Designing a minibinder against a lysozyme inhibitor

The target is a lysozyme inhibitor from Betaproteobacteria.

Target sequence: MKAASDGLCAGILASALMLTPWVATAQTSQTYLFDLLDQPAHRKAWNALFEGEEGVDAWLSGYAESRSGPANAGKLVTLGGVAHQVNTVCKAHACGDNLFVVLFSADGSQAWGLLLKDGKTERYFGHPDEQRKAALKAATRPE

Starting binder sequence: MKIIKSKSGREYLANEYQYKNDKGKKPYIELQDSEGKYKEIWPSTKDNEEVYKLKINDKTIEIKKSIVENLDAEKAIEILEKYEEKE

Co-folded model of the target and the binder:
């Protein structure tokens, strides 16, 4: 006896479950760096940004421990079809001149950064390629 | 980050930041005006009274929270423009 009825007798309204998952979009728009760094992959990638780096002020290099400093609600950006998470933190009371943008791969395993220091200098971390440099710079500009 | 046009017609780029311990309550607000100059407003305490501190260039002024109970970017711009009008 063949079970030719492979459950295709499906009075099942499975198509009702095909609604768009717009909930996921809302979650990514409310993610803060101080929460991301509770995730082991993000914490490891963050710490790797500063390995072997000299002259990084404590407000930035110590952020993973302190979690202090104004931080934005991050967002997802797509670079070459690949999702990345963008977040910003700044130096309290000097945010206009001292800003750090971090870009994470979607799984948090890799990170790249851009420091704007004292309103004058730009310093990249994590060896970003030109596409990621552009994404980091875009996060520092109006609009 | 968003562009806000005030009632005076000026445009600002507004950034609303949060602190971990104040998430969702008292944003730290940064405004950049059309000349590229930054202004910052953040919550603080002075003599056991809650205030906002507004940094304009090298000056910092204090605003009682009884005047602005819920700070957002639009309110911050109103505060800034009222102060600058007096100047």
């Amino acid at each position: 006896m063949k079970a030719a009825s492979d459950g295709l007798c499906a009075g099942i309204l499975a198509s009702a479950l095909m609604l768009t998952p717009w909930v996921a979009t809302a979650q990514t728009s409310q993610t803060y760096l101080f929460d991301l760094l509770d995730q082991p992959a993000h914490r490891k990638a963050w710490n790797a940004l500063f390995e072997g780096e000299e002259g990084v002020d404590a407000w930035l290099s110590g952020y993973a421990e302190s979690r202090s400093g104004p931080a934005n609600a991050g967002k997802l950006v797509t670079l070459g079809g690949v999702a990345h998470q963008v977040n910003t933190v700044c130096k309290a009371h000097a945010c206009g001149d001292n800003l750090f943008v971090v870009l994470f791969s979607a799984d948090g395993s890799q990170a790249w950064g851009l420091l704007l220091k004292d309103g004058k200098t730009e310093r990249y971390f994590g060896h970003p390629d030109e596409q990621r440099k552009a994404a980091l710079k875009a996060a520092t500009r109006p609009e | 980050m968003k562009i806000i046009k005030s009632k005076s017609g000026r445009e600002y780029l507004a950034n609303e930041y949060q602190y971990k311990n104040d998430k969702g309550k008292k944003p730290y607000i940064e405004l950049q005006d059309s000349e590229g100059k930054y202004k910052e407003i953040w919550p603080s305490t002075k003599d056991n009274e809650e205030v906002y501190k507004l940094k304009i260039n090298d000056k910092t002024i204090e605003i009682k929270k009884s005047i602005v109970e819920n700070l957002d970017a639009e309110k911050a711009i109103e505060i800034l423009e009222k102060y600058e009008e007096k100047e």

All structures and binding effects described here are predicted by computation, and none is measured in a laboratory.

Does the binder tolerate W42K without losing affinity? Yes, predicted affinity is about unchanged. Trp42, on the binder's fourth strand, rests against the target's His93, whereas lysine finds no steady partner. New hydrogen bonds from binder Asn15 and Glu16 to target Asn72 may compensate. The starting design remains the parent, the best design so far, on which each step builds.

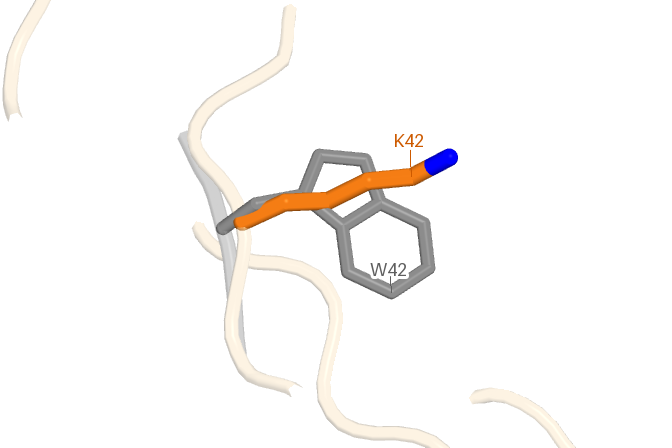
W42K, with the old binder overlaid on the new pose, the old side chain gray and the new one orange; target residues, blue in the close-ups, are too distant to appear here. These views use one predicted model apiece and draw its polar contacts as dashes; a bond that most other predictions lack is treated as absent in the text.

Would you call E40Y a gain, a loss or neutral for binding? Neutral, by prediction, so the parent stays. Glu40, also on the fourth strand, touches the target's His93 and hydrogen-bonds to the backbone of its Cys95. Tyrosine keeps only the His93 contact, which suggests that the bond is dispensable.

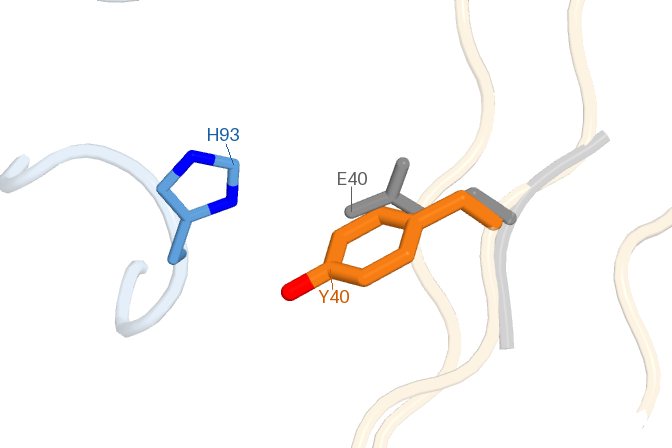
E40Y beside target His93, with the old binder overlaid on the new pose.

How do Y19L and E40T together alter recognition of the target? Predicted recognition improves, and this variant becomes the parent. On the binder's second strand, Leu19 covers target Gly69 and Pro70 as tyrosine did, while Thr40 keeps target His93 but loses the Cys95 bond. Binder Lys20 leaves the like-charged target Arg67 for a salt bridge with Asp35, and binder Lys25 settles against target Tyr32 and Phe34. Better charge pairing may help, but neither mutation can take the credit alone.

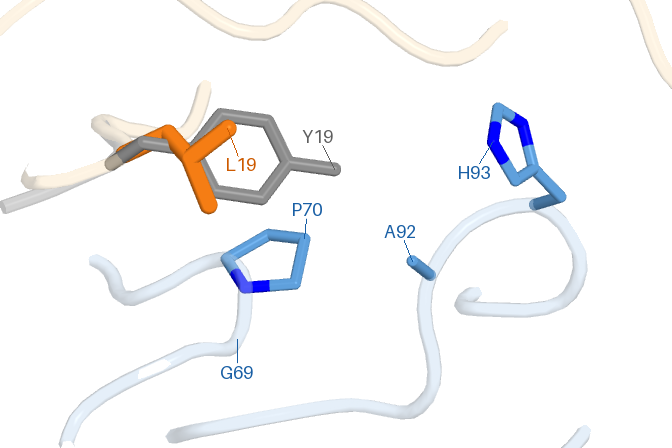
Y19L, shown with target Gly69, Pro70, Ala92 and His93.

In which direction does Q18R shift affinity? Neither; it is expected to stay about level, and the parent is kept. Glutamine and arginine at this second-strand position both lie against target Tyr32 and Phe34. Both also hydrogen-bond to target Ala71, backbone to backbone, which requires no particular side chain.

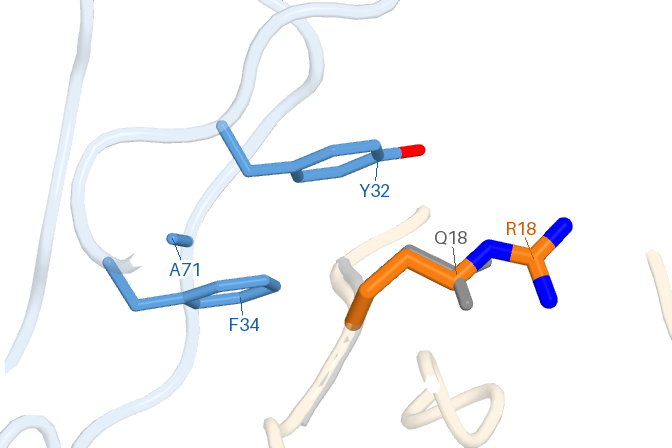
Q18R among target Tyr32, Phe34 and Ala71.

Does a variant with L13F and K25D gain or lose affinity? It loses predicted affinity and is set aside. Leu13, on the second strand, only grazes target Pro142, and phenylalanine makes no lasting contact. In the binder's loop, Asp25 keeps target Phe34, loses Tyr32 and puts a negative charge near target Asp35. Repulsion is a plausible cause, although the two mutations are not tested separately.

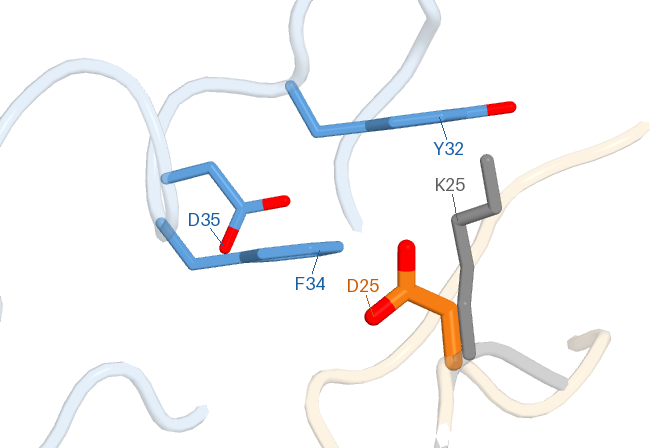
K25D near target Tyr32, Phe34 and Asp35.

Are L13R, Y17W and Q18L tolerated together? Yes, with computed affinity much the same, so the parent stands. Binder Arg13 has no stable contact, and Leu18 preserves those of glutamine. Trp17, on the second strand, meets target Pro70, Ala71, Asn72, Cys90 and Cys95 as tyrosine does, and also reaches Thr88. That extra reach brings no evident benefit in this combination.

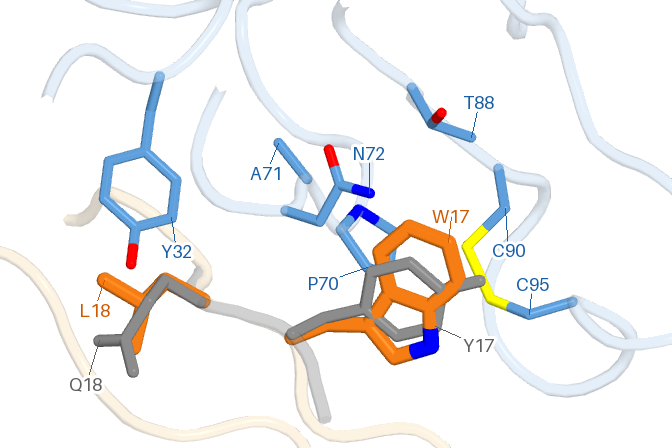
Y17W and Q18L with target Tyr32, Pro70, Ala71, Asn72, Thr88, Cys90 and Cys95.

Is Y17K a gain, a loss or neutral? A predicted loss of binding, so Tyr17 stays. Lysine still reaches target Pro70, Asn72 and Cys90 but gives up Ala71 and Cys95, and binder Glu30 loses its hydrogen bond to the Cys95 backbone. A flexible, charged chain probably covers this largely nonpolar patch less well than a ring.

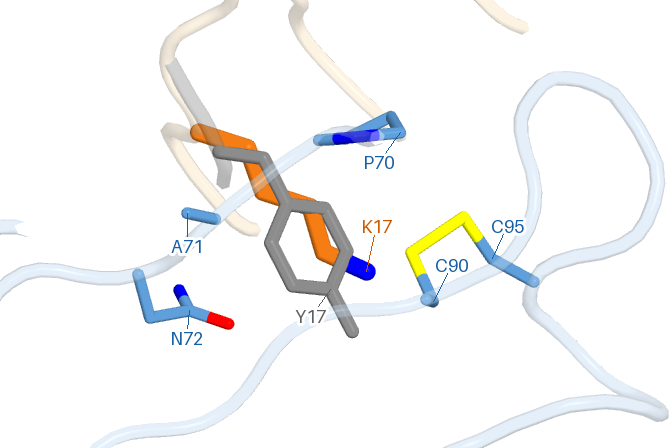
Y17K against target Pro70, Ala71, Asn72, Cys90 and Cys95.

What does Y38T do to recognition? Modelled recognition is about unchanged, and the mutation is not kept. Tyr38, on the fourth strand, lies against target Ala94 and Gly96 and hydrogen-bonds to Asp97, while threonine merely brushes target His93. The contacts do not explain why giving up so much costs so little.

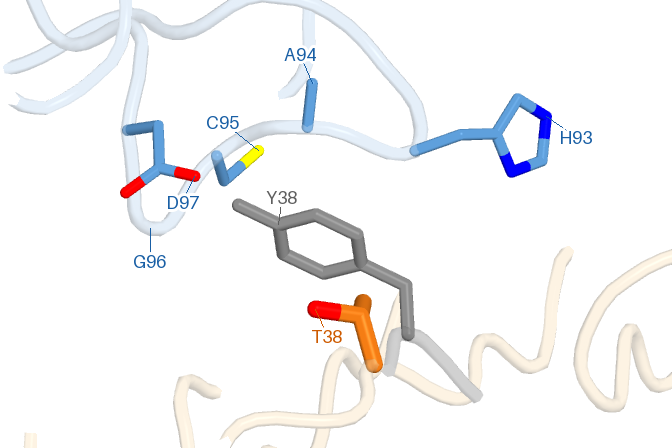
Y38T beside the target stretch from His93 to Asp97.

Which way would you expect Q18M to move affinity? Neither way, according to the prediction, and the parent stays. Methionine retains the contacts with target Tyr32 and Phe34 and the backbone bond to Ala71. Polar and nonpolar side chains seem to serve about equally here.

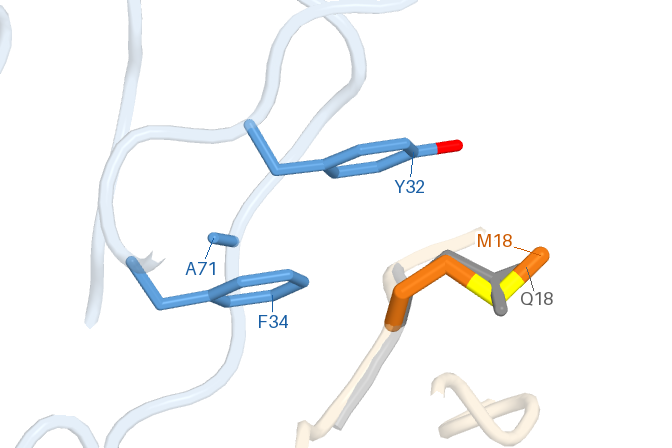
Q18M with target Tyr32, Phe34 and Ala71.

Does M1W win affinity or give it up? It gives up predicted affinity, so Met1 is retained. At the binder's amino terminus, methionine touches target Pro142 and makes a backbone hydrogen bond with Glu143. Tryptophan keeps Pro142 and adds target Cys95 and Gly96, but loses that bond. Binder Leu19 also parts from target Gly69, and binder Lys25 from target Tyr32 and Phe34, so the bulky ring may be shifting the whole fit.

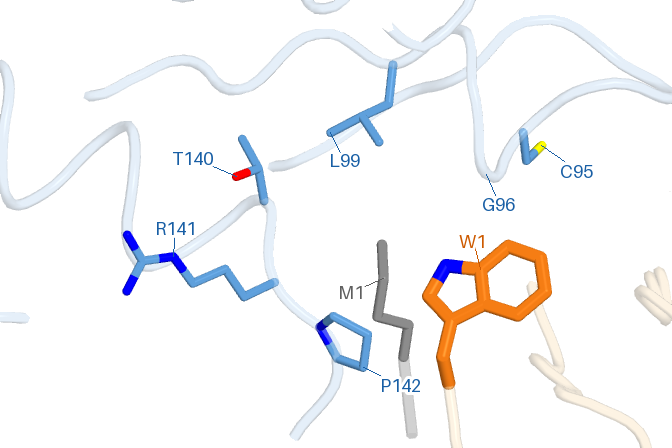
M1W amid target Cys95, Gly96, Leu99, Thr140, Arg141 and Pro142.

Can the binder take L19N without losing affinity? No, computed affinity falls, and the parent is kept. Leucine sits against target Gly69 and Pro70, whereas asparagine only skims them and Phe34. Binder Gln18 and Lys25 also lose contacts with the target's aromatic rings. A polar amide is probably a poor partner for the hydrocarbon ring of proline.

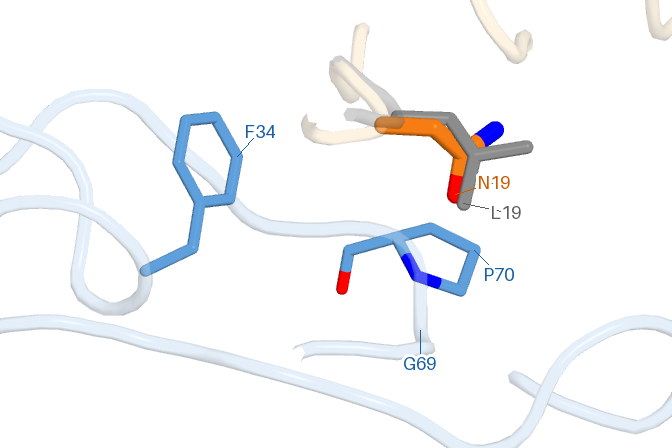
L19N near target Phe34, Gly69 and Pro70.

How would you class W42Y: gain, loss or neutral? A gain in predicted binding, and it joins the parent. Both rings lean on target His93, and binder Tyr38 picks up a contact with target Asp97. The smaller ring may fit better beside the histidine, but the contacts say little about why, especially as lysine was tolerated here earlier without any steady contact.

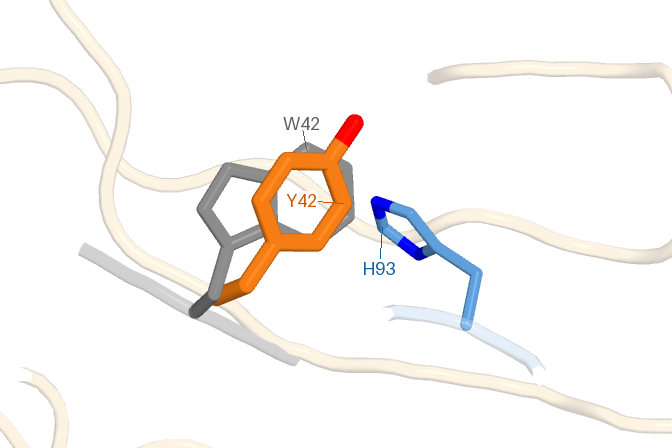
W42Y next to target His93.

On this new parent, how does Q18R affect recognition? Predicted recognition is again about the same, so Gln18 stays. Arginine keeps the contacts with target Tyr32, Phe34 and Ala71 and now adds a hydrogen bond to Tyr32. Such a bond may earn little if it simply replaces bonds to water.

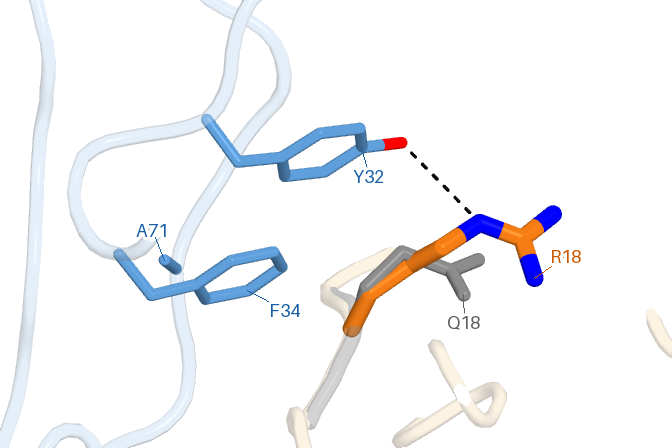
Q18R alongside target Tyr32, Phe34 and Ala71.

Where does T40E send affinity? Upward, by prediction, and the restored starting residue is carried forward. Threonine and glutamate both touch target His93 and hydrogen-bond to it. Binder Tyr28 now also rests on His93, while binder Glu30 loses its bonds to the backbone of target Ala94 and Cys95. A longer, acidic side chain may engage the histidine more favorably.

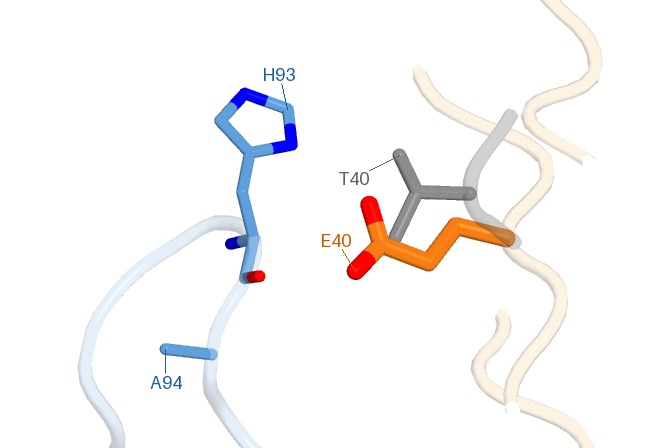
T40E beside target His93 and Ala94.

Do Y17F and L19Y together gain or lose affinity? They lose predicted affinity, and neither is kept. Binder Phe17 holds tyrosine's contacts and adds target Leu99, while binder Tyr19 holds leucine's and adds target Ser68. However, binder Lys20 trades its salt bridge with target Asp35 for a place near the positive Arg67, and binder Lys25 leaves target Tyr32 and Phe34. Disturbing this loop may outweigh the added contacts.

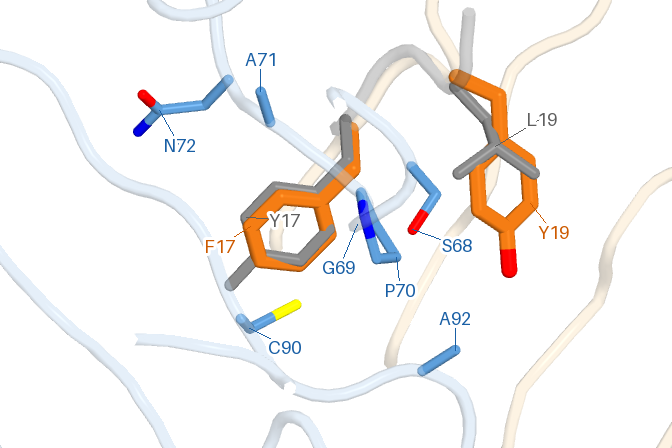
Y17F and L19Y with target Ser68 through Asn72, Cys90 and Ala92.

Is the pair Y38R and E40D tolerated? No, modelled affinity drops, and the parent stands. Binder Arg38 forms a salt bridge with target Asp97 but abandons tyrosine's contact and hydrogen bond with Gly96. Binder Asp40 still hydrogen-bonds to target His93 but no longer lies against it, perhaps because it is one carbon shorter. Either mutation, or both, could be responsible.

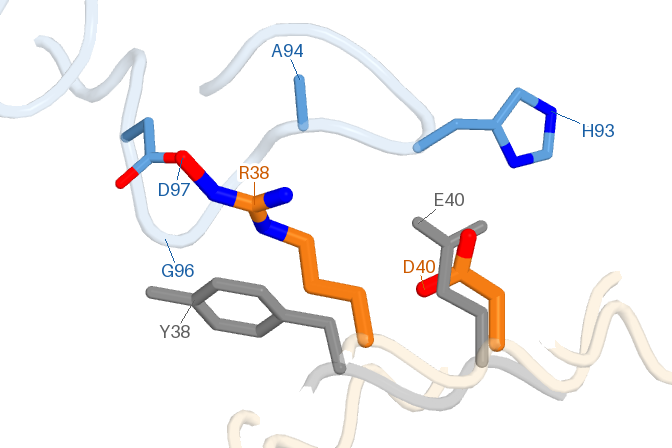
Y38R and E40D near target His93, Ala94, Gly96 and Asp97.

Is Y17F alone a gain, a loss or neutral? Neutral for predicted binding, so the parent is unchanged. Phenylalanine meets the same target residues as tyrosine, suggesting that the ring matters more than its hydroxyl. This also points to L19Y as the likelier source of the loss when the two were combined.

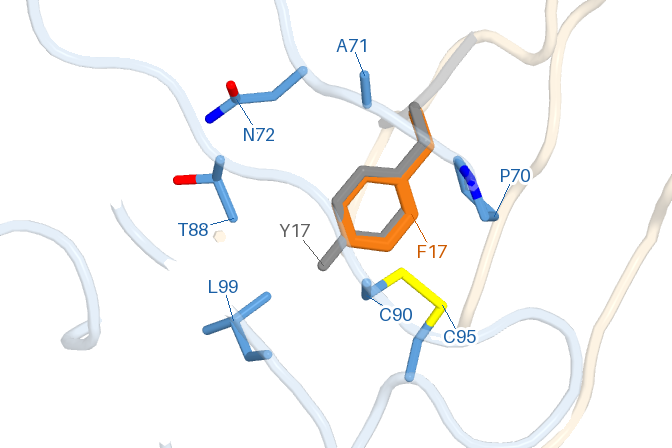
Y17F among target Pro70, Ala71, Asn72, Thr88, Cys90, Cys95 and Leu99.

How do Q18E, K20F and K25N change recognition? Predicted recognition improves, and all three are kept. Binder Glu18 retains target Tyr32 and the backbone bond to Ala71, gains a hydrogen bond to Tyr32 and lets go of Phe34. In the binder's loop, Phe20 gives up lysine's salt bridge with target Asp35 and lies against target Phe34 and Arg67, while Asn25 keeps Phe34 but loses Tyr32. An aromatic ring can sit beside arginine without the repulsion lysine faces, which may help, though no single mutation is isolated.

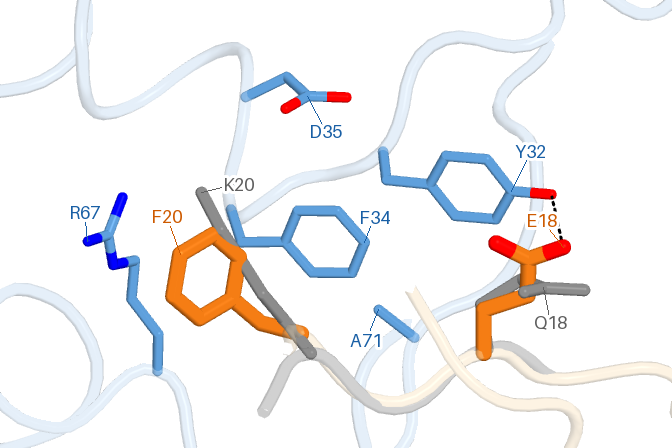
Q18E and K20F with target Tyr32, Phe34, Asp35, Arg67 and Ala71.

This variant is the best overall and is predicted to bind far better than the starting design. It differs from the start by Q18E, Y19L, K20F, K25N and W42Y.

Final binder sequence: MKIIKSKSGREYLANEYELFNDKGNKPYIELQDSEGKYKEIYPSTKDNEEVYKLKINDKTIEIKKSIVENLDAEKAIEILEKYEEKE

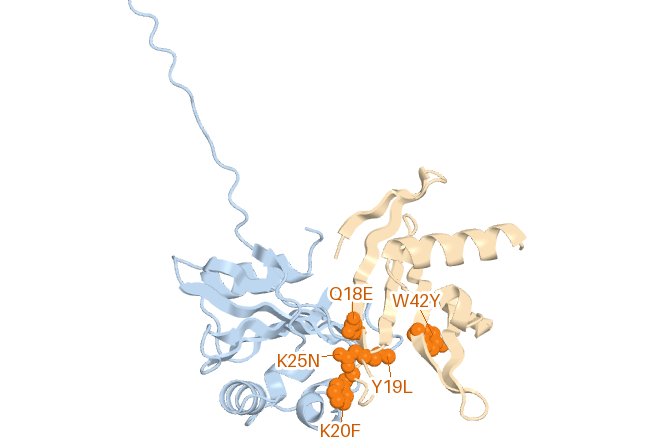
The whole final complex, with the target pale blue, the binder pale orange and the side chains that differ from the start as orange spheres.

So what does this target want from a binder? Along the binder's second strand, the predictions favor an aromatic ring at position 17, covering target Pro70, Cys90 and Cys95, and leucine at 19, over target Gly69 and Pro70. Position 18 pairs its backbone with target Ala71 and accepts varied side chains. Around target Tyr32, Phe34 and Arg67, binder Glu18, Phe20 and Asn25 are favored as a set.

At target His93, the predictions favor glutamate at binder position 40 and tyrosine at 42, alongside Tyr28, which was never varied. Binder Met1 holds the target's tail at Pro142 and Glu143. The predictions argue against tryptophan at binder position 1, lysine at 17, and asparagine or probably tyrosine at 19. With less certainty, since these mutations came in pairs, they also discourage an acid at 25 near target Asp35 and the combination of arginine at 38 with aspartate at 40.